# Mutations in a minibinder against an Omp19 domain-containing protein

The target was the alkaline proteinase inhibitor/outer membrane lipoprotein Omp19 domain-containing protein from Hyphomicrobiales.

Target sequence: MKTHLRLAGALIAAFAASPAFSAQEPFLPAEKAAAILADGAPWSALAPDGKALKVTLAKDGTGSIRGPMPFALSVSWTVKGDAMCISGKMGTHCLRFRPVPGGLQGWDGDKPDLKFSR

Starting binder sequence: QPIGDTPAELEAAYDRIGERTFDIFLAQGDGEGIARLIKAFIEAAKLPQKEFKEFLERQQRELQRLLRAQ

The two are predicted to dock like this:
């Protein structure tokens, strides 16, 4: 009795190069980053040292940050050149932004800074 | 400003009174005042709504006293 061999079709799974090996997304124009971030709804922001903040920015250049204090602190923001600058009683923080999964990654020059997510 | 009665109004008052009191103590260099403020506000956030509103009313009176003393 002959055993019949059936050819199973070979499926080639093409694994695309991981995005993790690709170049980073370019920096957004600062006005586009501001339009995304300053929508009046809260963002989670993660500092490089692991501190978590809640940040709400409004279209009118105002906002609030809730961080280590139990109450929110007022801030203002503006666009300066290619950066979005957030100012409060703790100083001014100017960041350029790249899109990332779930939000925007802020950069202080060449250093990663606050990551905004929802 | 009146504190109000709804949870949203109480939260807004909490933030406003806390920030304004913090600003006064910061301008005075009163680190002990800041430490007391933070502890009191952390503990007050755990209160039931009636006691939370009563806390905010007391803190608003203290804030008014501090503002008049400036």
């Amino acid at each position: 009795m002959k055993t019949h061999l059936r050819l199973a079709g070979a499926l080639i799974a093409a694994f695309a190069a991981s995005p993790a090996f690709s170049a980073q997304e370019p920096f957004l124009p600062a006005e586009k980053a501001a339009a995304i971030l300053a929508d009046g709804a809260p963002w989670s922001a993660l500092a490089p040292d692991g501190k978590a903040l809640k940040v709400t920015l409004a279209k009118d250049g105002t906002g609030s940050i809730r961080g280590p204090m139990p109450f929110a602190l007022s801030v203002s923001w503006t666009v300066k050149g290619d950066a979005m600058c957030i100012s409060g009683k703790m100083g001014t923080h100017c960041l350029r932004f790249r899109p990332v999964p779930g939000g925007l990654q802020g950069w202080d020059g060449d250093k990663p800074d606050l990551k905004f997510s929802r | 400003q009146p504190i109000g009665d709804t949870p949203a109004e109480l939260e807004a008052a909490y933030d406003r009174i806390g920030e304004r009191t913090f600003d006064i103590f910061l301008a005075q260099g009163d680190g002990e005042g800041i430490a007391r403020l933070i502890k009191a506000f952390i503990e007050a956030a755990k209160l039931p709504q009636k006691e939370f509103k009563e806390f905010l009313e007391r803190q608003q009176r203290e804030l008014q006293r501090l503002l008049r003393a400036q």

All structures and outcomes described here came from computational prediction, and no affinity was measured.

## E19H

E19H, in binder helix 1, lowered predicted affinity sharply relative to the starting design, the first incumbent. Glutamate had formed hydrogen bonds with the backbone and side chain of target S74 and a salt bridge with target K89. Histidine still lay against target L73 and S74 but made none of these polar interactions, which probably explained the loss.

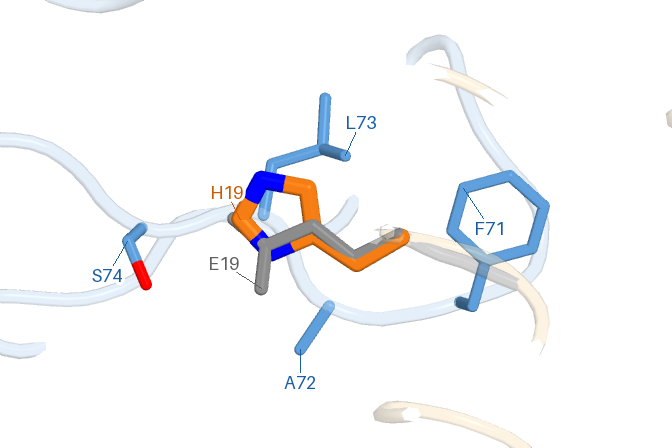
E19H near target F71, A72, L73 and S74 (blue), with the old side chain (gray) overlaid on the pose of the new one (orange). Each close-up shows one of several predicted models, with close polar atoms joined by dashes; the discussion ignores those that don't recur across predictions.

## G18F

The G18F mutant was far less likely to bind, by the model. Glycine in helix 1 had only grazed target F71, whereas phenylalanine met target M90 in a different binding pose. The original arrangement may have left no room for a ring.

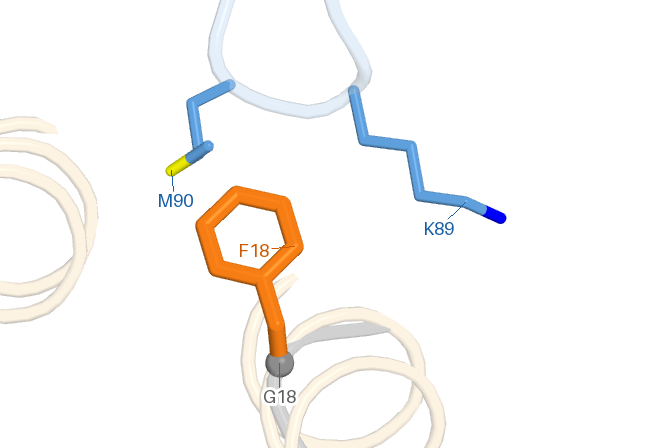
G18F near target K89 and M90, with the old binder overlaid.

## D15K

With D15K, predicted affinity fell steeply. This helix 1 aspartate had formed a salt bridge with target R66 and rested on target A72, hydrogen bonding to its backbone. The mutant could not be placed reliably, plausibly because lysine reversed the charge and could not accept that hydrogen bond.

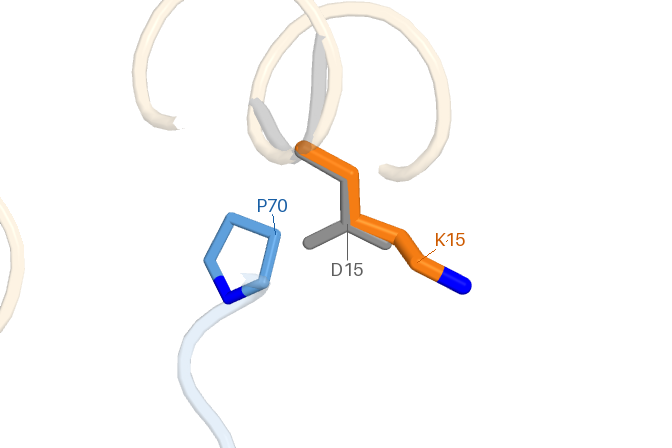
D15K near target P70, with the old binder overlaid.

## F22Y

F22Y raised predicted affinity, and the mutant became the incumbent. Tyrosine in helix 1 contacted target M69, F71 and K89, as phenylalanine had, while binder D15 gained a contact with target F71. A hydroxyl may have suited this border between nonpolar and charged surface, but no new hydrogen bond appeared to explain the gain.

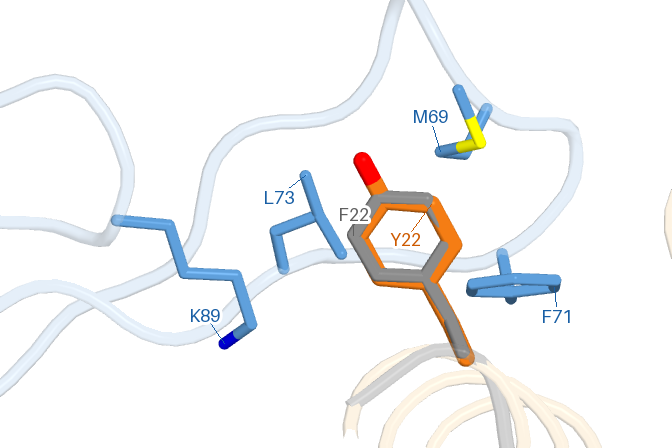
F22Y among target M69, F71, L73 and K89.

## E19D and I42L

Together, E19D and I42L gave a much lower predicted affinity. In the incumbent, binder E19 had bonded to target S74 and K89, and I42 in helix 2 had touched target P70. Both mutations preserved chemical character, one shortening the acid and the other moving a branch, yet no dependable pose emerged. This mutant could not separate their effects.

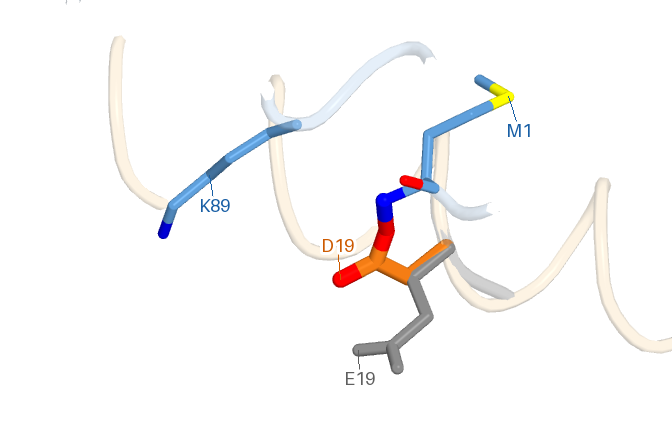
E19D near target M1 and K89, with the old binder overlaid.

## G18Y

Predicted affinity was far lower for G18Y. Glycine's marginal contact with target F71 gave way to tyrosine lying against target K89 and M90, and the binder adopted another pose. As with phenylalanine, the added bulk probably prevented the original close approach of helix 1.

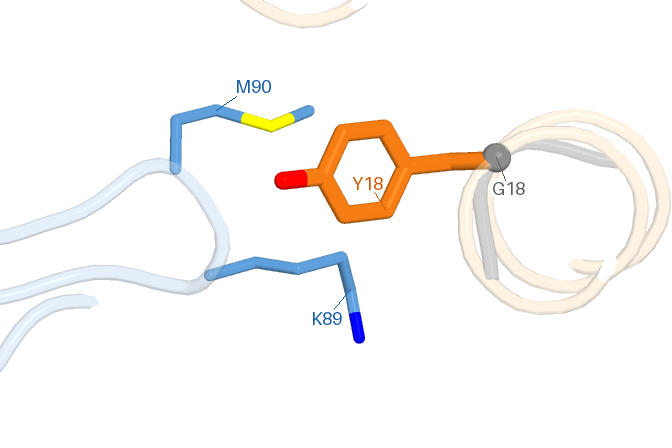
G18Y near target K89 and M90, with the old binder overlaid.

## E19L and F41H

The model rated the mutant carrying E19L and F41H much less likely to bind. Leucine could not reproduce glutamate's polar bonds to target S74 and K89, and histidine put a smaller, more polar ring where F41 in helix 2 had covered target P70 and F71. Either change could have mattered, and the resulting placement was too uncertain to interpret.

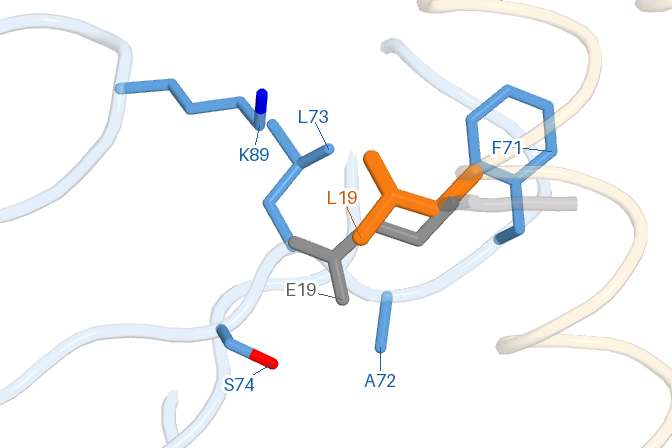
E19L near target F71, A72, L73, S74 and K89.

## D15M and F41M

Combining D15M with F41M caused a large fall in predicted affinity. The first mutation removed the carboxylate that had engaged target R66 and the A72 backbone. The second exchanged a rigid ring against target P70 and F71 for a flexible chain. No reliable pose was found, so neither loss could be singled out.

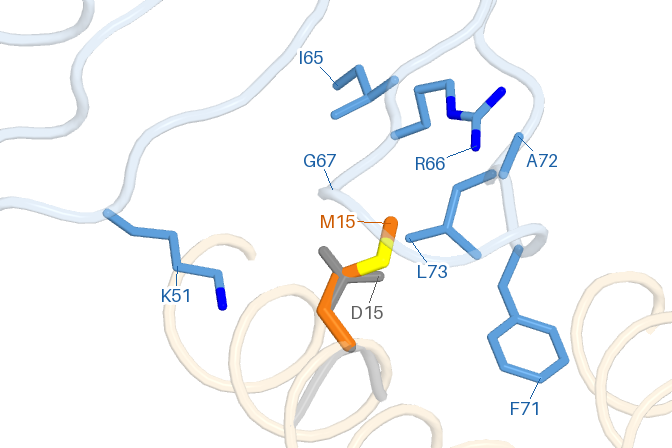
D15M near target R66, F71, A72 and L73, with the old binder overlaid.

## E19D and F41S

E19D with F41S left predicted affinity far below that of the incumbent. In an altered pose, aspartate kept the salt bridge to target K89 but lacked the hydrogen bonds to target S74. Serine lost the ring's contacts with target P70 and F71 and only brushed target L73 and G88 through G91. Retaining the charge pair was apparently insufficient.

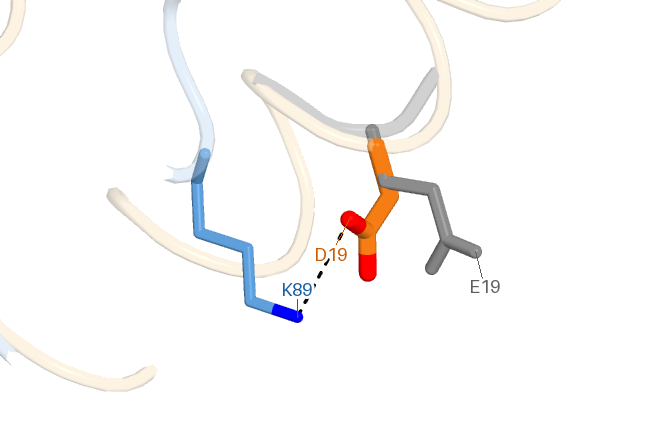
E19D beside target K89, with the old binder overlaid.

## E11L and L37A

Predicted affinity fell markedly with E11L and L37A. E11 in binder helix 1 had paired with target R66, and L37 in helix 2 had leaned on target F71. The mutant thus gave up both a charge and nonpolar bulk, and the model found no convincing placement. The share due to each mutation remained unknown.

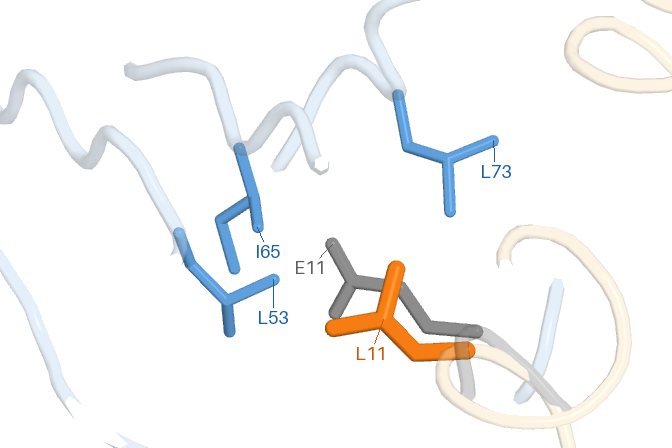
E11L near target L53, I65 and L73, with the old binder overlaid.

## D15W and G18W

D15W with G18W left predicted affinity about unchanged, and the incumbent was retained. The aspartate's bonds to target R66 and A72 disappeared as the binder changed pose, with W15 against target L73, K89 and M90, and W18 also against M90. The two broad rings may have offset the lost interactions by building a different interface.

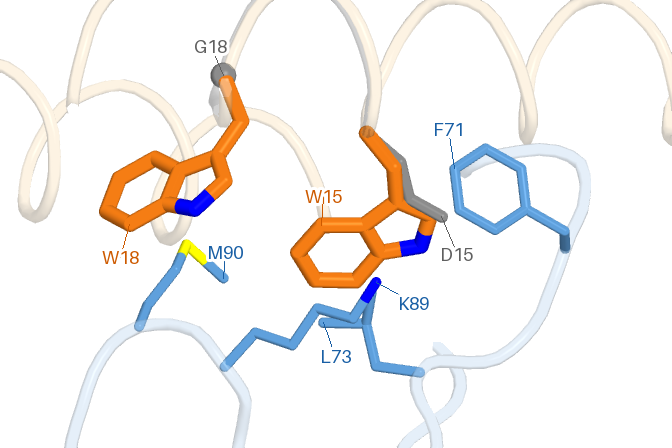
D15W and G18W near target F71, L73, K89 and M90, with the old binder overlaid.

## K39A

The K39A mutant had a lower predicted affinity. Neither lysine nor alanine at this helix 2 position touched the target consistently, so the contacts did not explain the result. An indirect effect through the binder's charge or structure was possible.

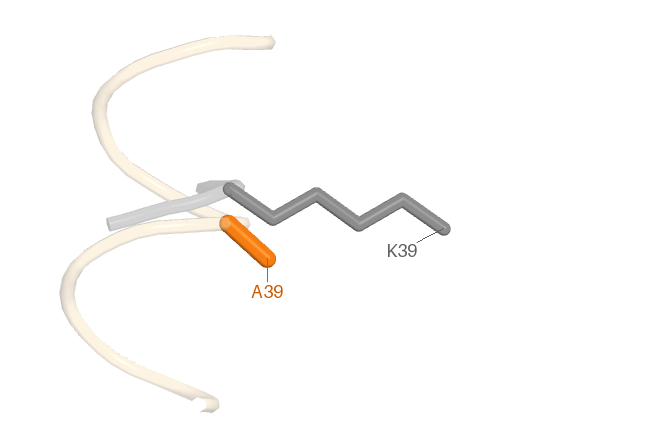
K39A, with no target residue close enough to be drawn.

## G18F on the Y22 background

Introduced into the incumbent carrying Y22, G18F made binding far less likely, by the model. Where glycine had skimmed target F71, phenylalanine contacted target K89 and M90 in a changed pose. Tyrosine one helical turn away did not appear to relieve the presumed crowding.

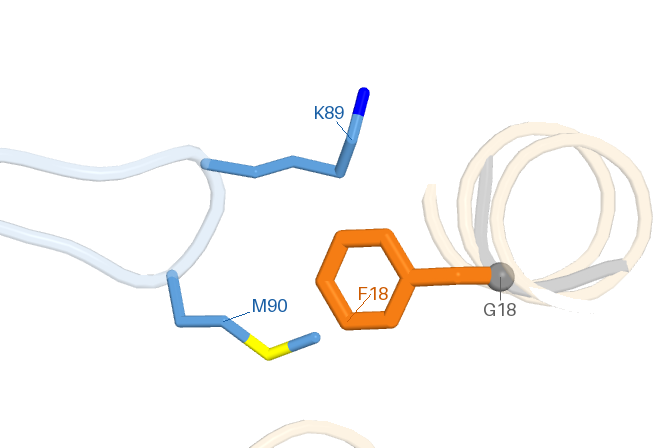
G18F beside target K89 and M90, with the old binder overlaid.

## E19D

E19D alone greatly lowered predicted affinity and yielded no trustworthy pose. Aspartate kept the charge but was one methylene shorter, suggesting that glutamate's reach was needed to engage target S74 and K89 together. This mutation could therefore have sufficed for the falls in both earlier double mutants containing it, leaving I42L and F41S unresolved.

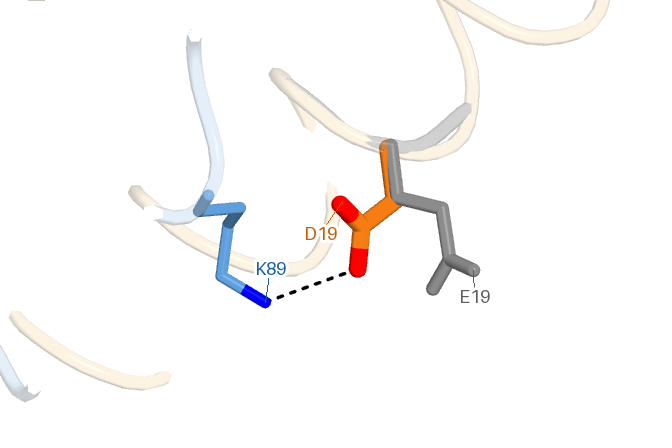
E19D near target K89, with the old binder overlaid.

## Y14R and Y22L

With Y14R and Y22L, predicted affinity rose, and both helix 1 mutations passed into the new incumbent. Arginine kept tyrosine's contact with target F71 but not P70, while leucine kept target F71 and K89 but not M69. Binder L26 gained a contact with target K89, perhaps allowed by the smaller residue at position 22.

However, R14 lay near the like charge of target R66, and binder D15 lost its salt bridge to that residue. The contacts therefore explained the gain poorly, and neither mutation could be credited alone.

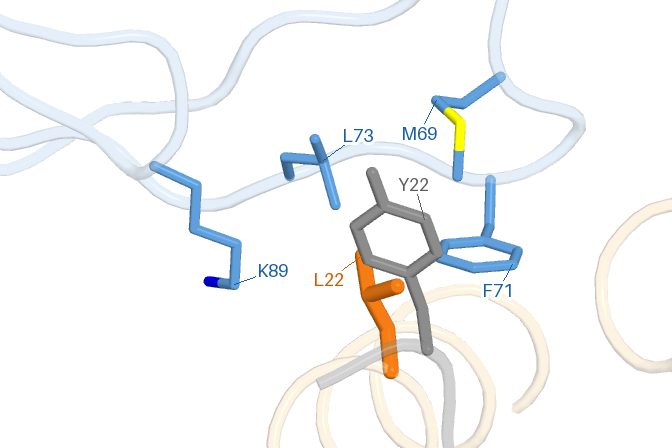
Y22L among target M69, F71, L73 and K89.

## L22Y and I38F

Predicted affinity was lower after L22Y and I38F. The restored tyrosine added target L73 to leucine's contacts, and phenylalanine in helix 2 added target F71 to isoleucine's contacts with M69 and P70. Meanwhile, binder L26 lost touch with target K89. The two larger side chains may have disturbed the fit despite reaching more of the target.

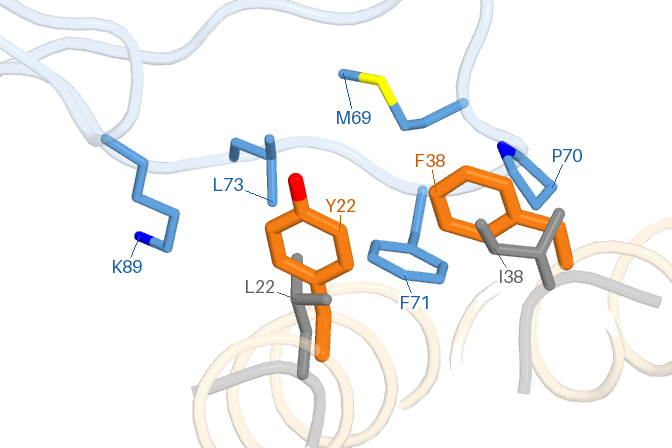
L22Y and I38F near target M69, P70, F71, L73 and K89.

## G18F and I38F

The mutant combining G18F and I38F was much less likely to bind, by the model. Rings replaced the glycine beside target F71 and the isoleucine against target M69 and P70, and the pose became uncertain. G18F was the likelier cause, given its earlier effects alone, although I38F could have contributed.

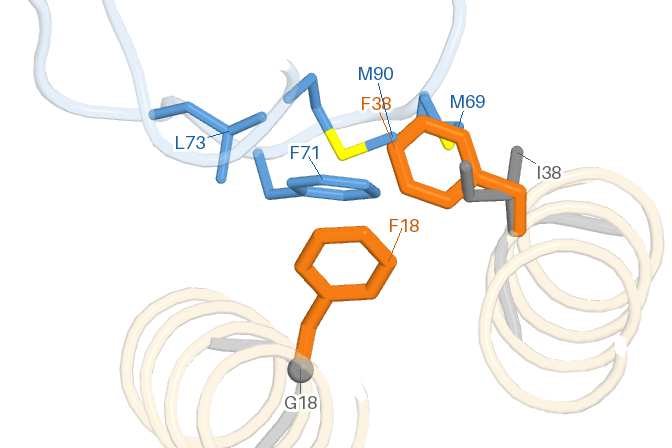
G18F and I38F near target M69, F71, L73 and M90, with the old binder overlaid.

## I42V

I42V made essentially no difference to predicted affinity and was not carried forward. Valine rested against target P70 just as isoleucine had. Both are nonpolar and beta-branched, and the extra carbon of isoleucine seemed dispensable at this helix 2 site.

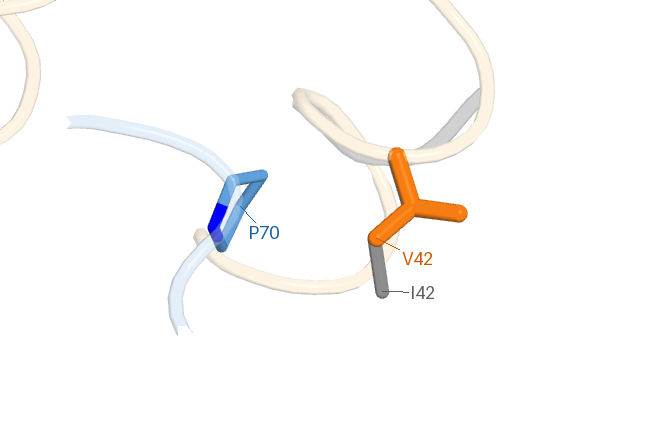
I42V beside target P70.

## D15E

D15E brought predicted affinity down sharply. Aspartate had sat against target F71 and A72 and hydrogen bonded to the A72 backbone, whereas the glutamate mutant could not be positioned with confidence. Because charge was preserved, the longer side chain probably fitted this short-range interaction poorly.

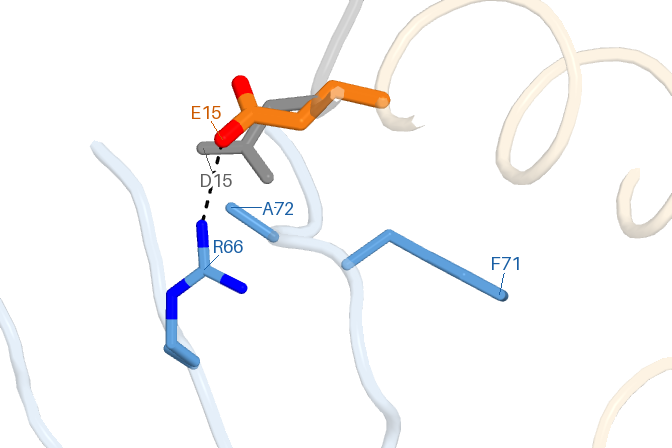
D15E near target R66, F71 and A72.

## The final design and what the predictions favored

The best design overall came from the Y14R and Y22L mutant and differed from the start by Y14R and F22L. Its predicted affinity was higher than that of the starting binder, and its interface was modelled with confidence.

Final binder sequence: QPIGDTPAELEAARDRIGERTLDIFLAQGDGEGIARLIKAFIEAAKLPQKEFKEFLERQQRELQRLLRAQ

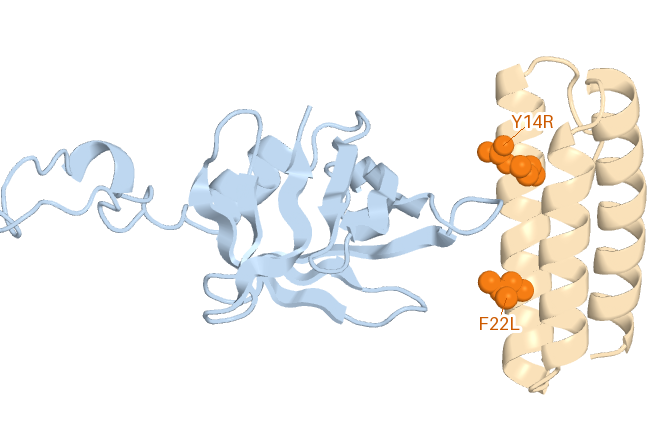
The final complex, with the target pale blue, the binder pale orange and the Y14R and F22L side chains as orange spheres.

The predictions favored two acids of particular lengths on binder helix 1: aspartate at 15 for the backbone of target A72, and glutamate at 19 for target S74 and K89. Binder D23 supplied another salt bridge to K89 but was never varied. Glycine was favored at 18, although only aromatic replacements were tried.

The target loop containing M69, P70 and F71 was met by nonpolar L37, I38, F41 and I42 on binder helix 2, with valine tolerated at 42. The first three were mutated only in pairs with other positions, so their individual importance remained uncertain. At binder position 22, tyrosine was favored over phenylalanine, and leucine combined with R14 did better still, with L26 joining the contact to target K89.

The predictions argued against changing the length or charge of binder D15 or E19, replacing K39 with alanine, or adding a ring at position 18. Only the paired tryptophans at 15 and 18 escaped these penalties, in a different pose and with no gain in predicted affinity.